# Designing a nanobody against an SCP2 domain-containing protein

The target is an SCP2 domain-containing protein from Motiliproteus.

Target sequence: MSQIRALFENLESRFKPSASTDLTAVFQYQLKEGEHFHFDINNGQCTLGEGIHESPSVTMKMKFDTLKKLSNGELDGMKALMFGKLKVSGDMMLASRLPHLFPLKR

Starting nanobody, numbered sequentially rather than by an antibody scheme: QVQLVESGGGLVQAGGSLRLSCAASGSIRGIFLMGWYRQAPGKQREVVATSISSGRTEYADSVKGRFTISRDNDKNTVDLQMNNLKPEDTADYYCRANIEDLRGLYDEYWGQGTQVTVSS

Folding the sequences together gives this model.
């Protein structure tokens, strides 16, 4: 299992169904290292998929190191965007929900 | 079609000032982020200053206190006031924006760049 897939599986395990009430969306991740993953969220369920989804709702592009720092709270998402470490296209409002959908462990 | 056009670059003596401007045009519903990056010969592109629609700004440590970013949301422009310029500030300066189209979808755009040369 790659470190990248393992991180996405960890994120999947942190999914908070109550934060996804009536949400249907595909959150696409494209890493500069060439691996891509997406979360398909539908009616309180979250499914991790590999590759590029045919119709993502929002796409986040970054290096794996940036994703690691975002996932552990070491880097703020807005700061990552402002410094150019994170690029977001599509429905920007959906991207802002990610900290609630995948909360940090305490 | 969305375009970003930079202006205001040129040659200036060390210690001098320049004001760069970037204008976004085209089918624009809104602009979330506008900012400035630079690339000196043989170096990687680096952030200089950025601003988001809430008014929050971020600066590279190397320009804090000397450069000021400002936005005009009515004109869809972002300016960079560069004071106390140093030869190390010599670079191509690029405008970056994250822009919402008429469908409500955001994407990233870059300008063509404007050259700043600071002579000693």
């Amino acid at each position: 299992m790659s470190q990248i897939r393992a991180l996405f599986e960890n994120l999947e395990s942190r999914f908070k169904p109550s934060a996804s009430t009536d949400l249907t969306a595909v959150f696409q991740y494209q890493l500069k290292e060439g691996e891509h993953f997406h979360f398909d969220i539908n009616n309180g369920q979250c499914t991790l998929g590999e590759g590029i989804h045919e119709s993502p709702s929002v796409t986040m592009k970054m290096k794996f190191d940036t994703l690691k720092k975002l996932s552990n709270g070491e880097l703020d998402g807005m700061k990552a965007l402002m410094f150019g470490k994170l690029k977001v296209s599509g429905d920007m409002m959906l991207a802002s929900r990610l900290p609630h959908l995948f909360p940090l462990k305490r | 079609q969305v375009q970003l056009v930079e202006s205001g670059g040129g040659l200036v003596q060390a210690g001098g000032s320049l004001r760069l401007s970037c204008a976004a045009s085209g089918s624009i519903r809104g602009i979330f982020l506008m900012g400035w990056y630079r690339q000196a010969p043989g170096k990687q592109r680096e952030v200089v200053a950025t601003s988001i629609s809430s008014g929050r700004t971020e600066y590279a440590d190397s320009v804090k206190g000397r450069f000021t970013i400002s936005r005009d949301n009515d004109k869809n422009t972002v300016d960079l006031q560069m004071n106390n310029l140093k030869p190390e500030d010599t670079a191509d300066y690029y405008c970056r924006a994250n822009i919402e189209d008429l469908r409500g979808l955001y994407d990233e755009y870059w300008g063509q760049g404007t050259q700043v040369t600071v002579s000693s």

Every structure and outcome here is a model's prediction, not an experimental result.

## CDR1 and CDR3

Which better describes the nanobody's Phe32Ile variant: a stronger binder than the parent sequence (the best design so far, here the starting one), or a weaker one?

Prediction: a much weaker one. Phe32, in CDR1, rests against Met78 and Leu81 on a target helix, and with isoleucine no reliable complex emerges. A shorter, branched side chain probably cannot cover this greasy surface as the flat ring does.

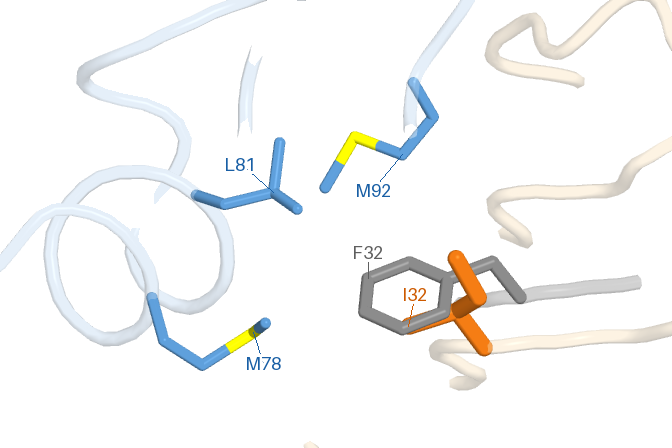
Phe32Ile near target Met78, Leu81 and Met92, with the old side chain gray, the new one orange and target residues blue. In every panel, a dashed line is a polar contact in that particular model; the text counts only contacts that most of the models share.

Should we expect Leu105Arg with Asp107Glu to leave binding intact, or alter it?

Prediction: alter it, for the better. In CDR3, Arg105 keeps leucine's contact with target Gly90 and adds a hydrogen bond to the backbone of target Ser57. Residue 107 only grazes target Ser89 either way. Arginine's long polar reach is a plausible explanation, though neither change is tested alone. Both enter the parent sequence.

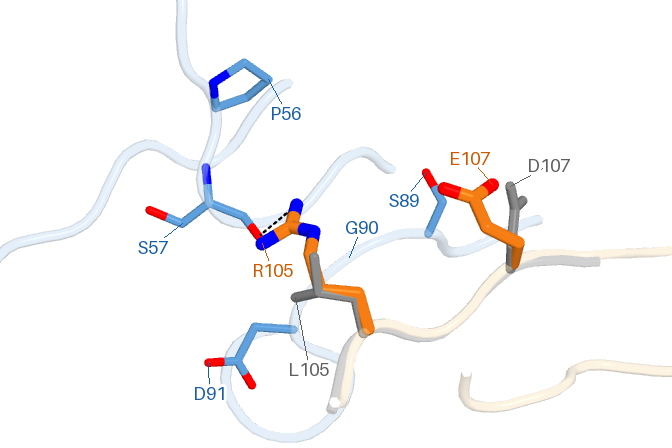
Leu105Arg and Asp107Glu near target Ser57, Ser89 and Gly90.

Is Leu33Glu with Arg96Gln positive, negative or null for affinity?

Prediction: strongly negative, most likely. The model cannot place this variant with confidence. In the parent, Leu33 lies against target Leu81 and Met82, while Arg96 hydrogen-bonds to the backbone of target Leu81 and Leu86. Burying a charge among hydrophobic side chains is usually costly, but this pair alone cannot assign the blame.

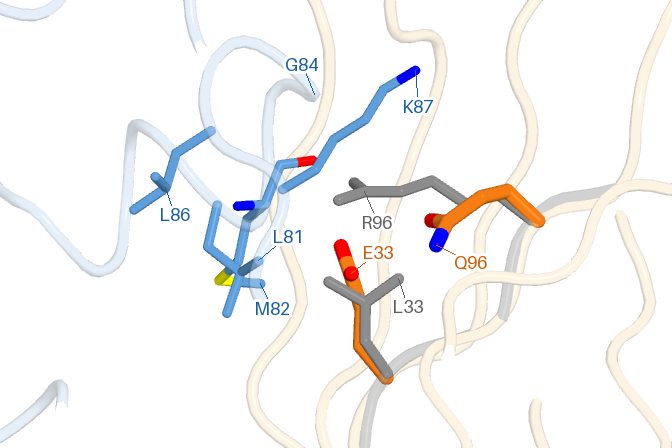
Leu33Glu and Arg96Gln, overlaid on the parent's pose, near target Leu81, Met82 and Leu86.

Does the variant with Tyr106Leu and Glu108Leu bind less well than the parent sequence?

Prediction: yes, far less well. Tyr106 makes a backbone-to-backbone hydrogen bond with target Gly90 and leans on target Met92, and Glu108 forms a salt bridge with target Lys87. The leucines remove both ring and charge, and no dependable binding geometry is found. Either loss could contribute.

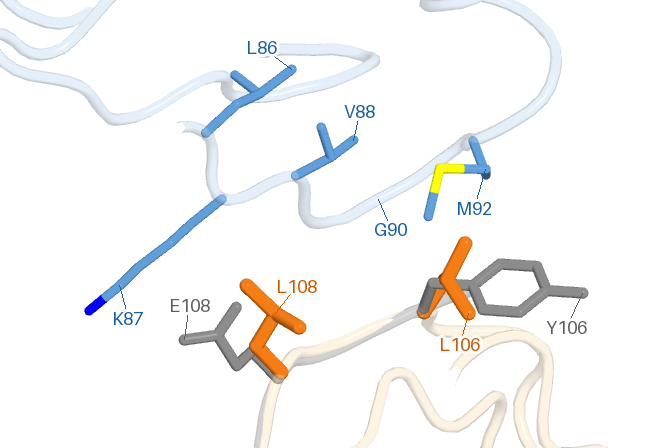
Tyr106Leu and Glu108Leu, overlaid on the parent's pose, near target Lys87, Gly90 and Met92.

## The target helix around Met78 and Met82

Do Phe32Tyr and Ile52Tyr together make a stronger binder, or a weaker one?

Prediction: a much weaker one. Phe32 covers target Met78 and Leu81, and Ile52, in CDR2, meets target Met78 and Met82. With the tyrosines, the model settles on no convincing arrangement. Hydroxyl groups and extra bulk may be hard to accommodate against this nonpolar helix.

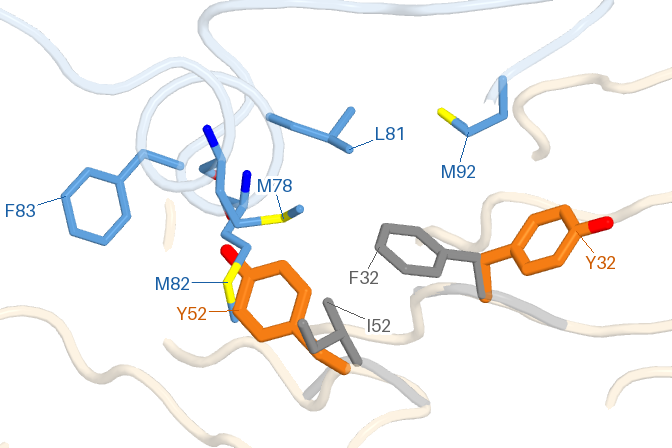
Phe32Tyr and Ile52Tyr, overlaid on the parent's pose, near target Met78, Leu81 and Met82.

Will Phe32Met with Leu33Tyr preserve binding, or shift it?

Prediction: shift it, sharply for the worse. Met32 keeps target Met78 but loses Leu81, while Tyr33 keeps target Leu81 but loses Met82. The nanobody's Arg96 also gives up its hydrogen bond to target Leu86. Both new side chains are largely hydrophobic, which suggests that shape matters as well as greasiness.

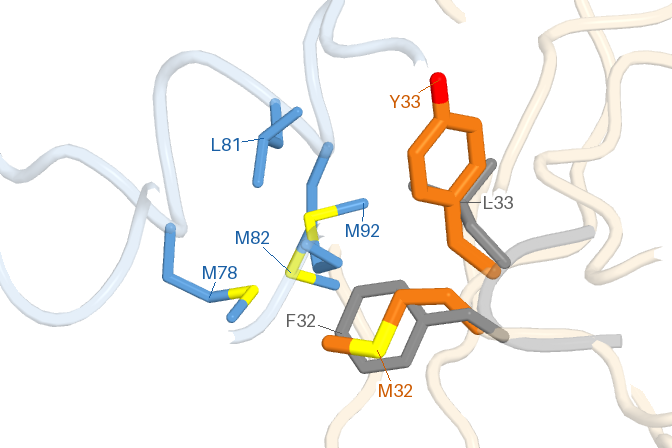
Phe32Met and Leu33Tyr near target Met78, Leu81 and Met82.

How does Ile52Val with Arg56Gly rate for affinity: positive, negative or null?

Prediction: negative, most likely. Val52 still meets target Met82 but no longer reaches Met78. Arg56 also lies against that Met82, whereas glycine hardly brushes it. Trimming both side chains probably leaves the methionines less well covered.

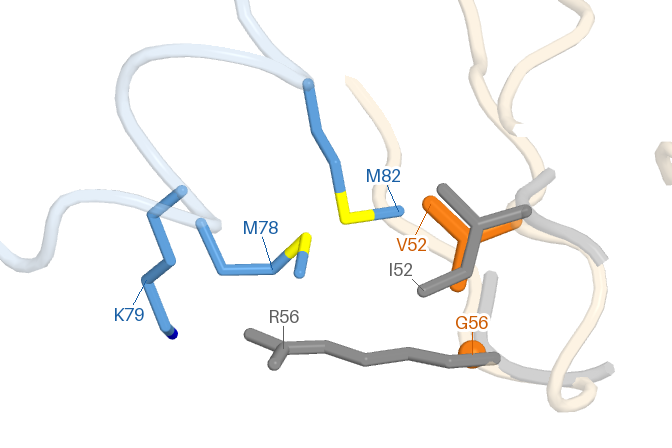
Ile52Val and Arg56Gly near target Met78, Lys79 and Met82.

Does Ile52Tyr alone bind less well than the parent sequence?

Prediction: yes, far less well. Isoleucine's contacts with target Met78 and Met82 give way to a complex the model cannot resolve. This change would therefore suffice to explain the result with paired tyrosines, leaving the effect of Phe32Tyr unknown. The site seems to lack room for the ring.

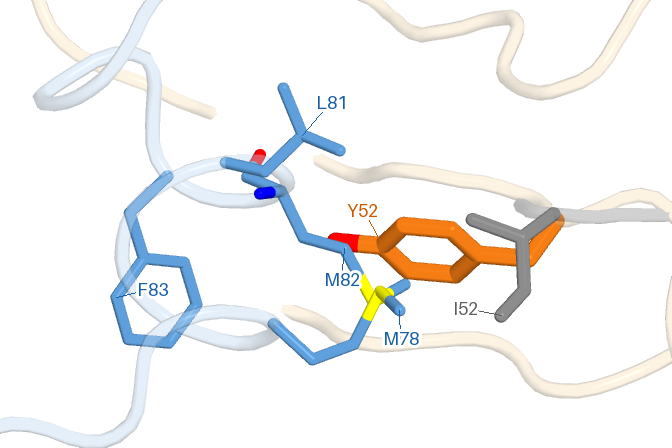
Ile52Tyr, overlaid on the parent's pose, near target Met78 and Met82.

## Target Leu81 and Met92, and the CDR2 face

Which better describes Asn98Leu: a stronger binder than the parent sequence, or a weaker one?

Prediction: a stronger one. In CDR3, Asn98 hydrogen-bonds to the backbone of target Val88. Leucine trades that bond for contact with target Leu81 and Met92, and the nanobody's Phe32 now reaches that Met92 too. A fuller hydrophobic cluster appears to be worth more than the polar bond. Leu98 is carried forward.

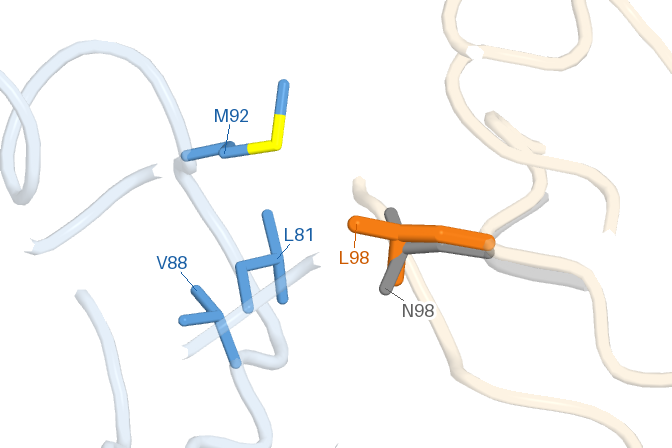
Asn98Leu near target Leu81, Val88 and Met92.

Should we expect Glu58Ala to leave binding intact, or alter it?

Prediction: alter it, for the worse. Glutamate and alanine at this CDR2 position both contact target Met82 and Phe83, so the contacts do not explain the decline.

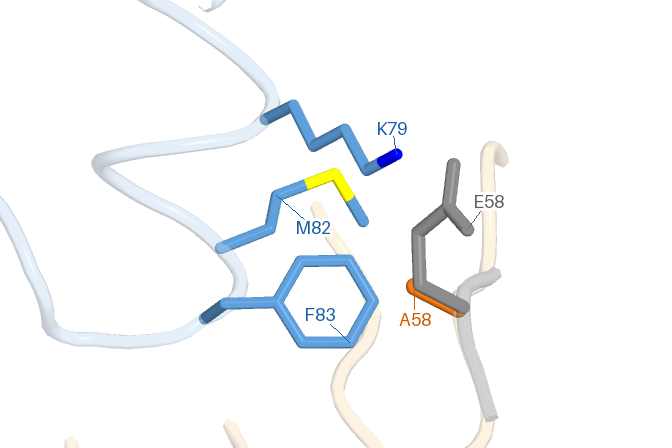
Glu58Ala near target Lys79, Met82 and Phe83.

Is Leu98Phe with Glu107Asp positive, negative or null for affinity?

Prediction: strongly negative, most likely. Phe98 retains leucine's contacts with target Leu81 and Met92 and adds Val88. Asp107 skims target Lys87 and Val88 as well as Ser89. Touching more residues need not mean fitting better: the ring may crowd the cluster, although the return to Asp107 could also matter.

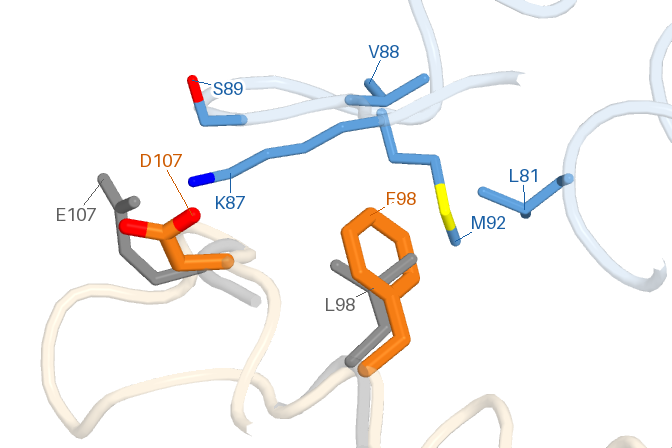
Leu98Phe and Glu107Asp near target Leu81, Val88, Ser89 and Met92.

Does the variant with Thr50Ile and Glu58Phe bind less well than the parent sequence?

Prediction: yes, far less well. Both positions still touch target Met82, but residue 58 loses target Phe83. Elsewhere, Leu33 parts from target Leu81, Ile52 from target Met78, and Arg56 from target Met82. The added bulk may push the nanobody off the helix.

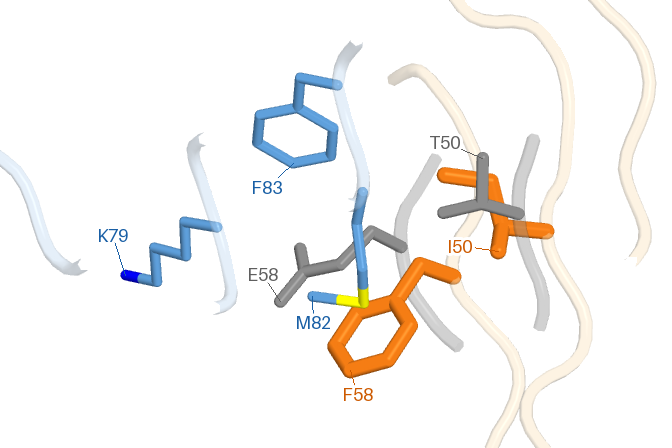
Thr50Ile and Glu58Phe near target Met82 and Phe83.

Is Ser51Asp a stronger binder than the parent sequence, or a weaker one?

Prediction: neither; it binds about equally. Serine and aspartate both make only marginal contact with target Met82, so the new charge probably stays clear of the interface. The parent keeps Ser51.

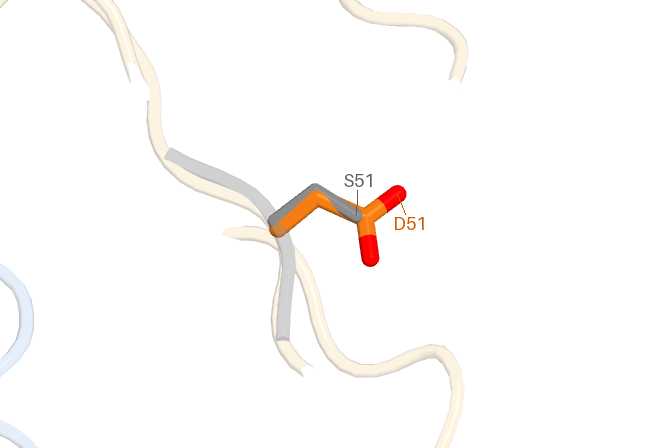
Ser51Asp, with no target residue close enough to be drawn.

Will Leu33Tyr with Arg56Tyr preserve binding, or shift it?

Prediction: shift it, greatly for the worse. Leu33 and Arg56 both lie against target Met82, with Leu33 also meeting Leu81, and the double tyrosine yields no trustworthy pose. Every variant replacing Leu33 has fared badly, which suggests a snug site, though each carries a second change.

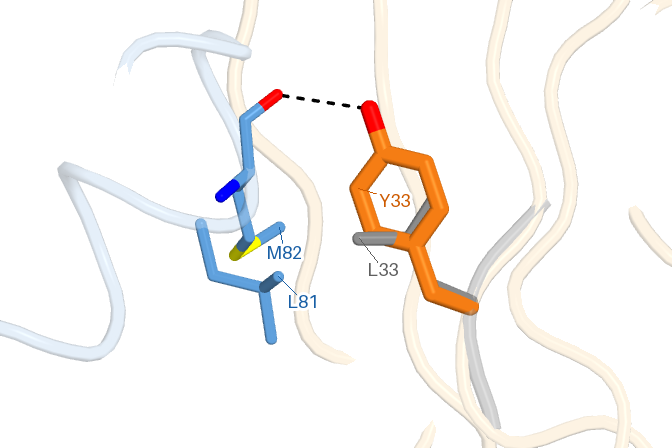
Leu33Tyr near target Leu81 and Met82.

## CDR2 and the CDR3 contacts around target Lys87

How does Ser51Thr with Arg96Gln rate for affinity: positive, negative or null?

Prediction: positive, most likely. Residue 51 remains at the fringe of target Met82. Gln96 drops arginine's hydrogen bonds to target Leu81 and Leu86 and merely grazes Lys87, while framework Tyr37 loses its bond to the backbone of target Met82.

These losses do not explain a gain. Removing a positive charge near target Lys87 might help, but neither change is isolated. Since Gln96 is tolerated here, Leu33Glu becomes the likelier cause of their earlier joint result, albeit in a different parent. Thr51 and Gln96 are both carried forward.

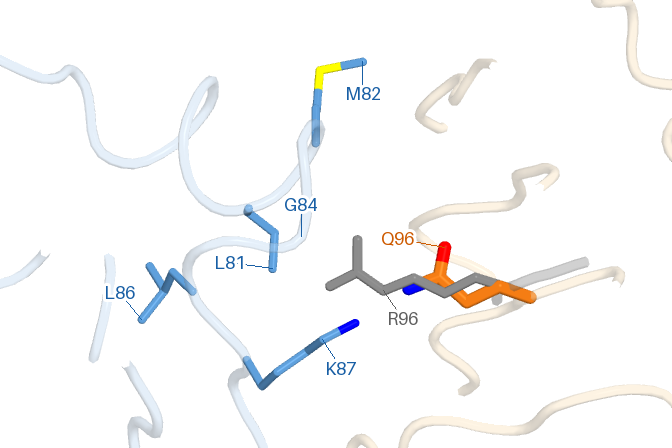
Arg96Gln near target Leu81, Leu86 and Lys87.

Does the variant with Glu58Ala and Glu108Asp bind less well than the parent sequence?

Prediction: no, about as well. Ala58 maintains contact with target Met82 and Phe83. The shorter Asp108 loses the salt bridge and only just reaches target Lys87, at no evident cost. The parent sequence stays as it is.

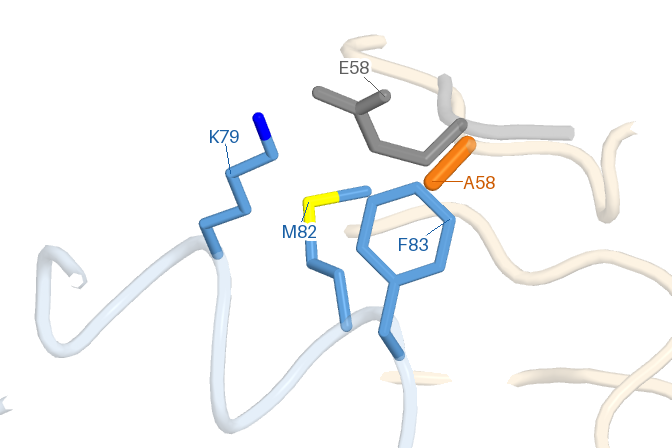
Glu58Ala near target Lys79, Met82 and Phe83.

In this parent sequence, does Glu58Ala alone give a stronger binder, or a weaker one?

Prediction: neither; the two are about equivalent. Contact with target Met82 and Phe83 again persists. The same change was unfavorable before Thr51 and Gln96 arrived, so its effect may depend on the surrounding sequence. Glu58 remains.

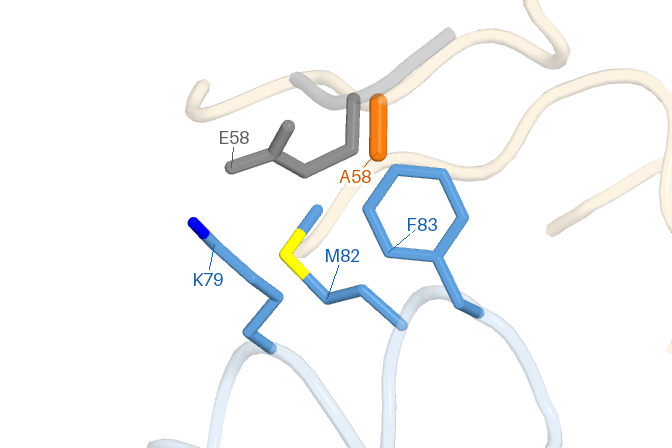
Glu58Ala alone, near target Met82 and Phe83.

Should we expect Thr51Val with Tyr106Arg to leave binding intact, or alter it?

Prediction: alter it, very much for the worse. Val51 stays peripheral to target Met82, and Arg106 keeps the backbone bond to target Gly90 and the contact with Met92. Yet Phe32, Leu33 and Leu98 all lose target Leu81. The tyrosine ring may help seat the hydrophobic cluster, though a contribution from Val51 cannot be excluded.

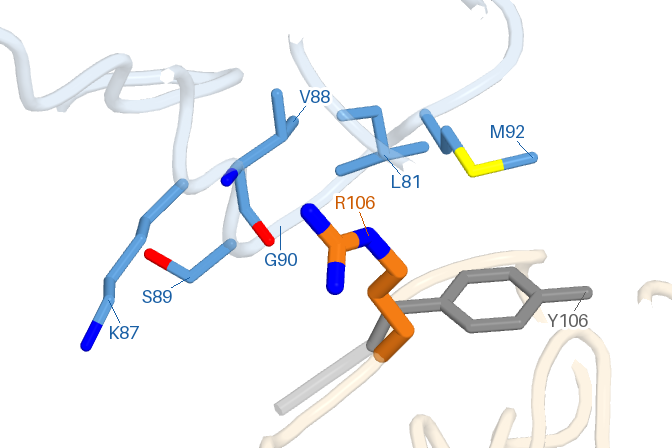
Tyr106Arg near target Leu81, Gly90 and Met92.

Is Glu108Asp alone positive, negative or null for affinity?

Prediction: null, most likely. The salt bridge to target Lys87 again dwindles to a glancing contact, so it appears dispensable, at least while the position stays acidic. Glu108 is retained.

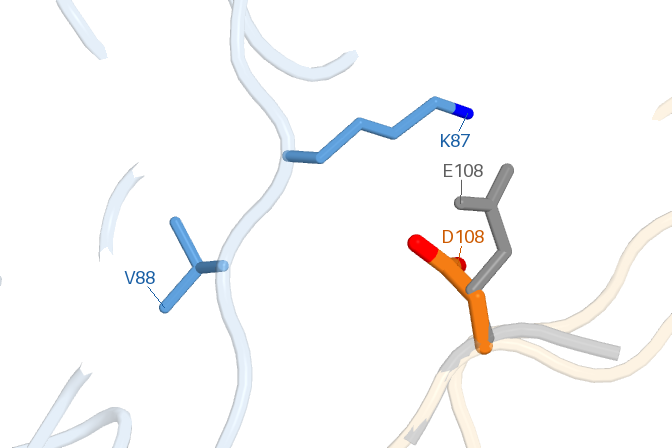
Glu108Asp near target Lys87 and Val88.

## What the target wants

The best design overall carries Ser51Thr, Arg96Gln, Asn98Leu, Leu105Arg and Asp107Glu. It has a confidently modelled interface and is predicted to bind far better than the starting nanobody.

Its sequence: QVQLVESGGGLVQAGGSLRLSCAASGSIRGIFLMGWYRQAPGKQREVVATTISSGRTEYADSVKGRFTISRDNDKNTVDLQMNNLKPEDTADYYCQALIEDLRGRYEEYWGQGTQVTVSS

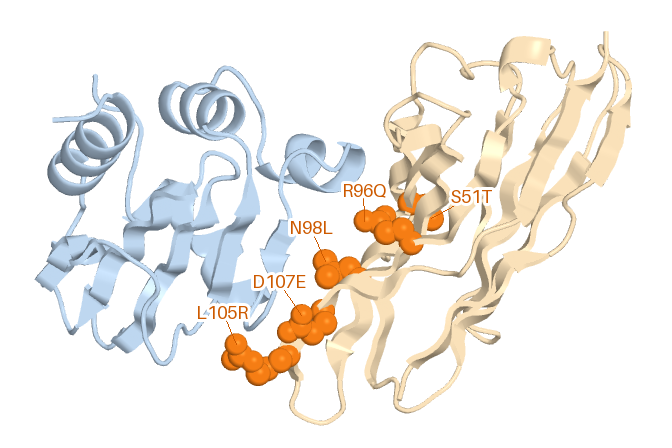
The final complex, with the target pale blue, the nanobody pale orange and side chains that differ from the start as orange spheres.

The predictions favor close-fitting hydrophobic cover for target Met78, Leu81, Met82, Phe83 and Met92. On the nanobody, that means an aromatic Phe32 and medium-sized aliphatic side chains at Leu33, Ile52 and Leu98, the only position where a single change improves predicted binding. Framework Val47 meets target Phe83, while a small Thr50 and a long Arg56 flank target Met82.

Along CDR3, they favor Tyr106 against target Gly90 and Met92, and Arg105, introduced with Glu107, reaching the backbone of target Ser57. There is more freedom at the edges: position 51 accepts serine, threonine or aspartate, 108 accepts either acid, 58 accepts alanine in the final background, and 96 need not bond to the target backbone.

The predictions argue against isoleucine at 32 and tyrosine at 52. Less directly, from paired changes, they discourage charge or bulk at 33, a ring at 98, enlarging 50 and 58 together, trimming 52 and 56 together, and replacing Tyr106.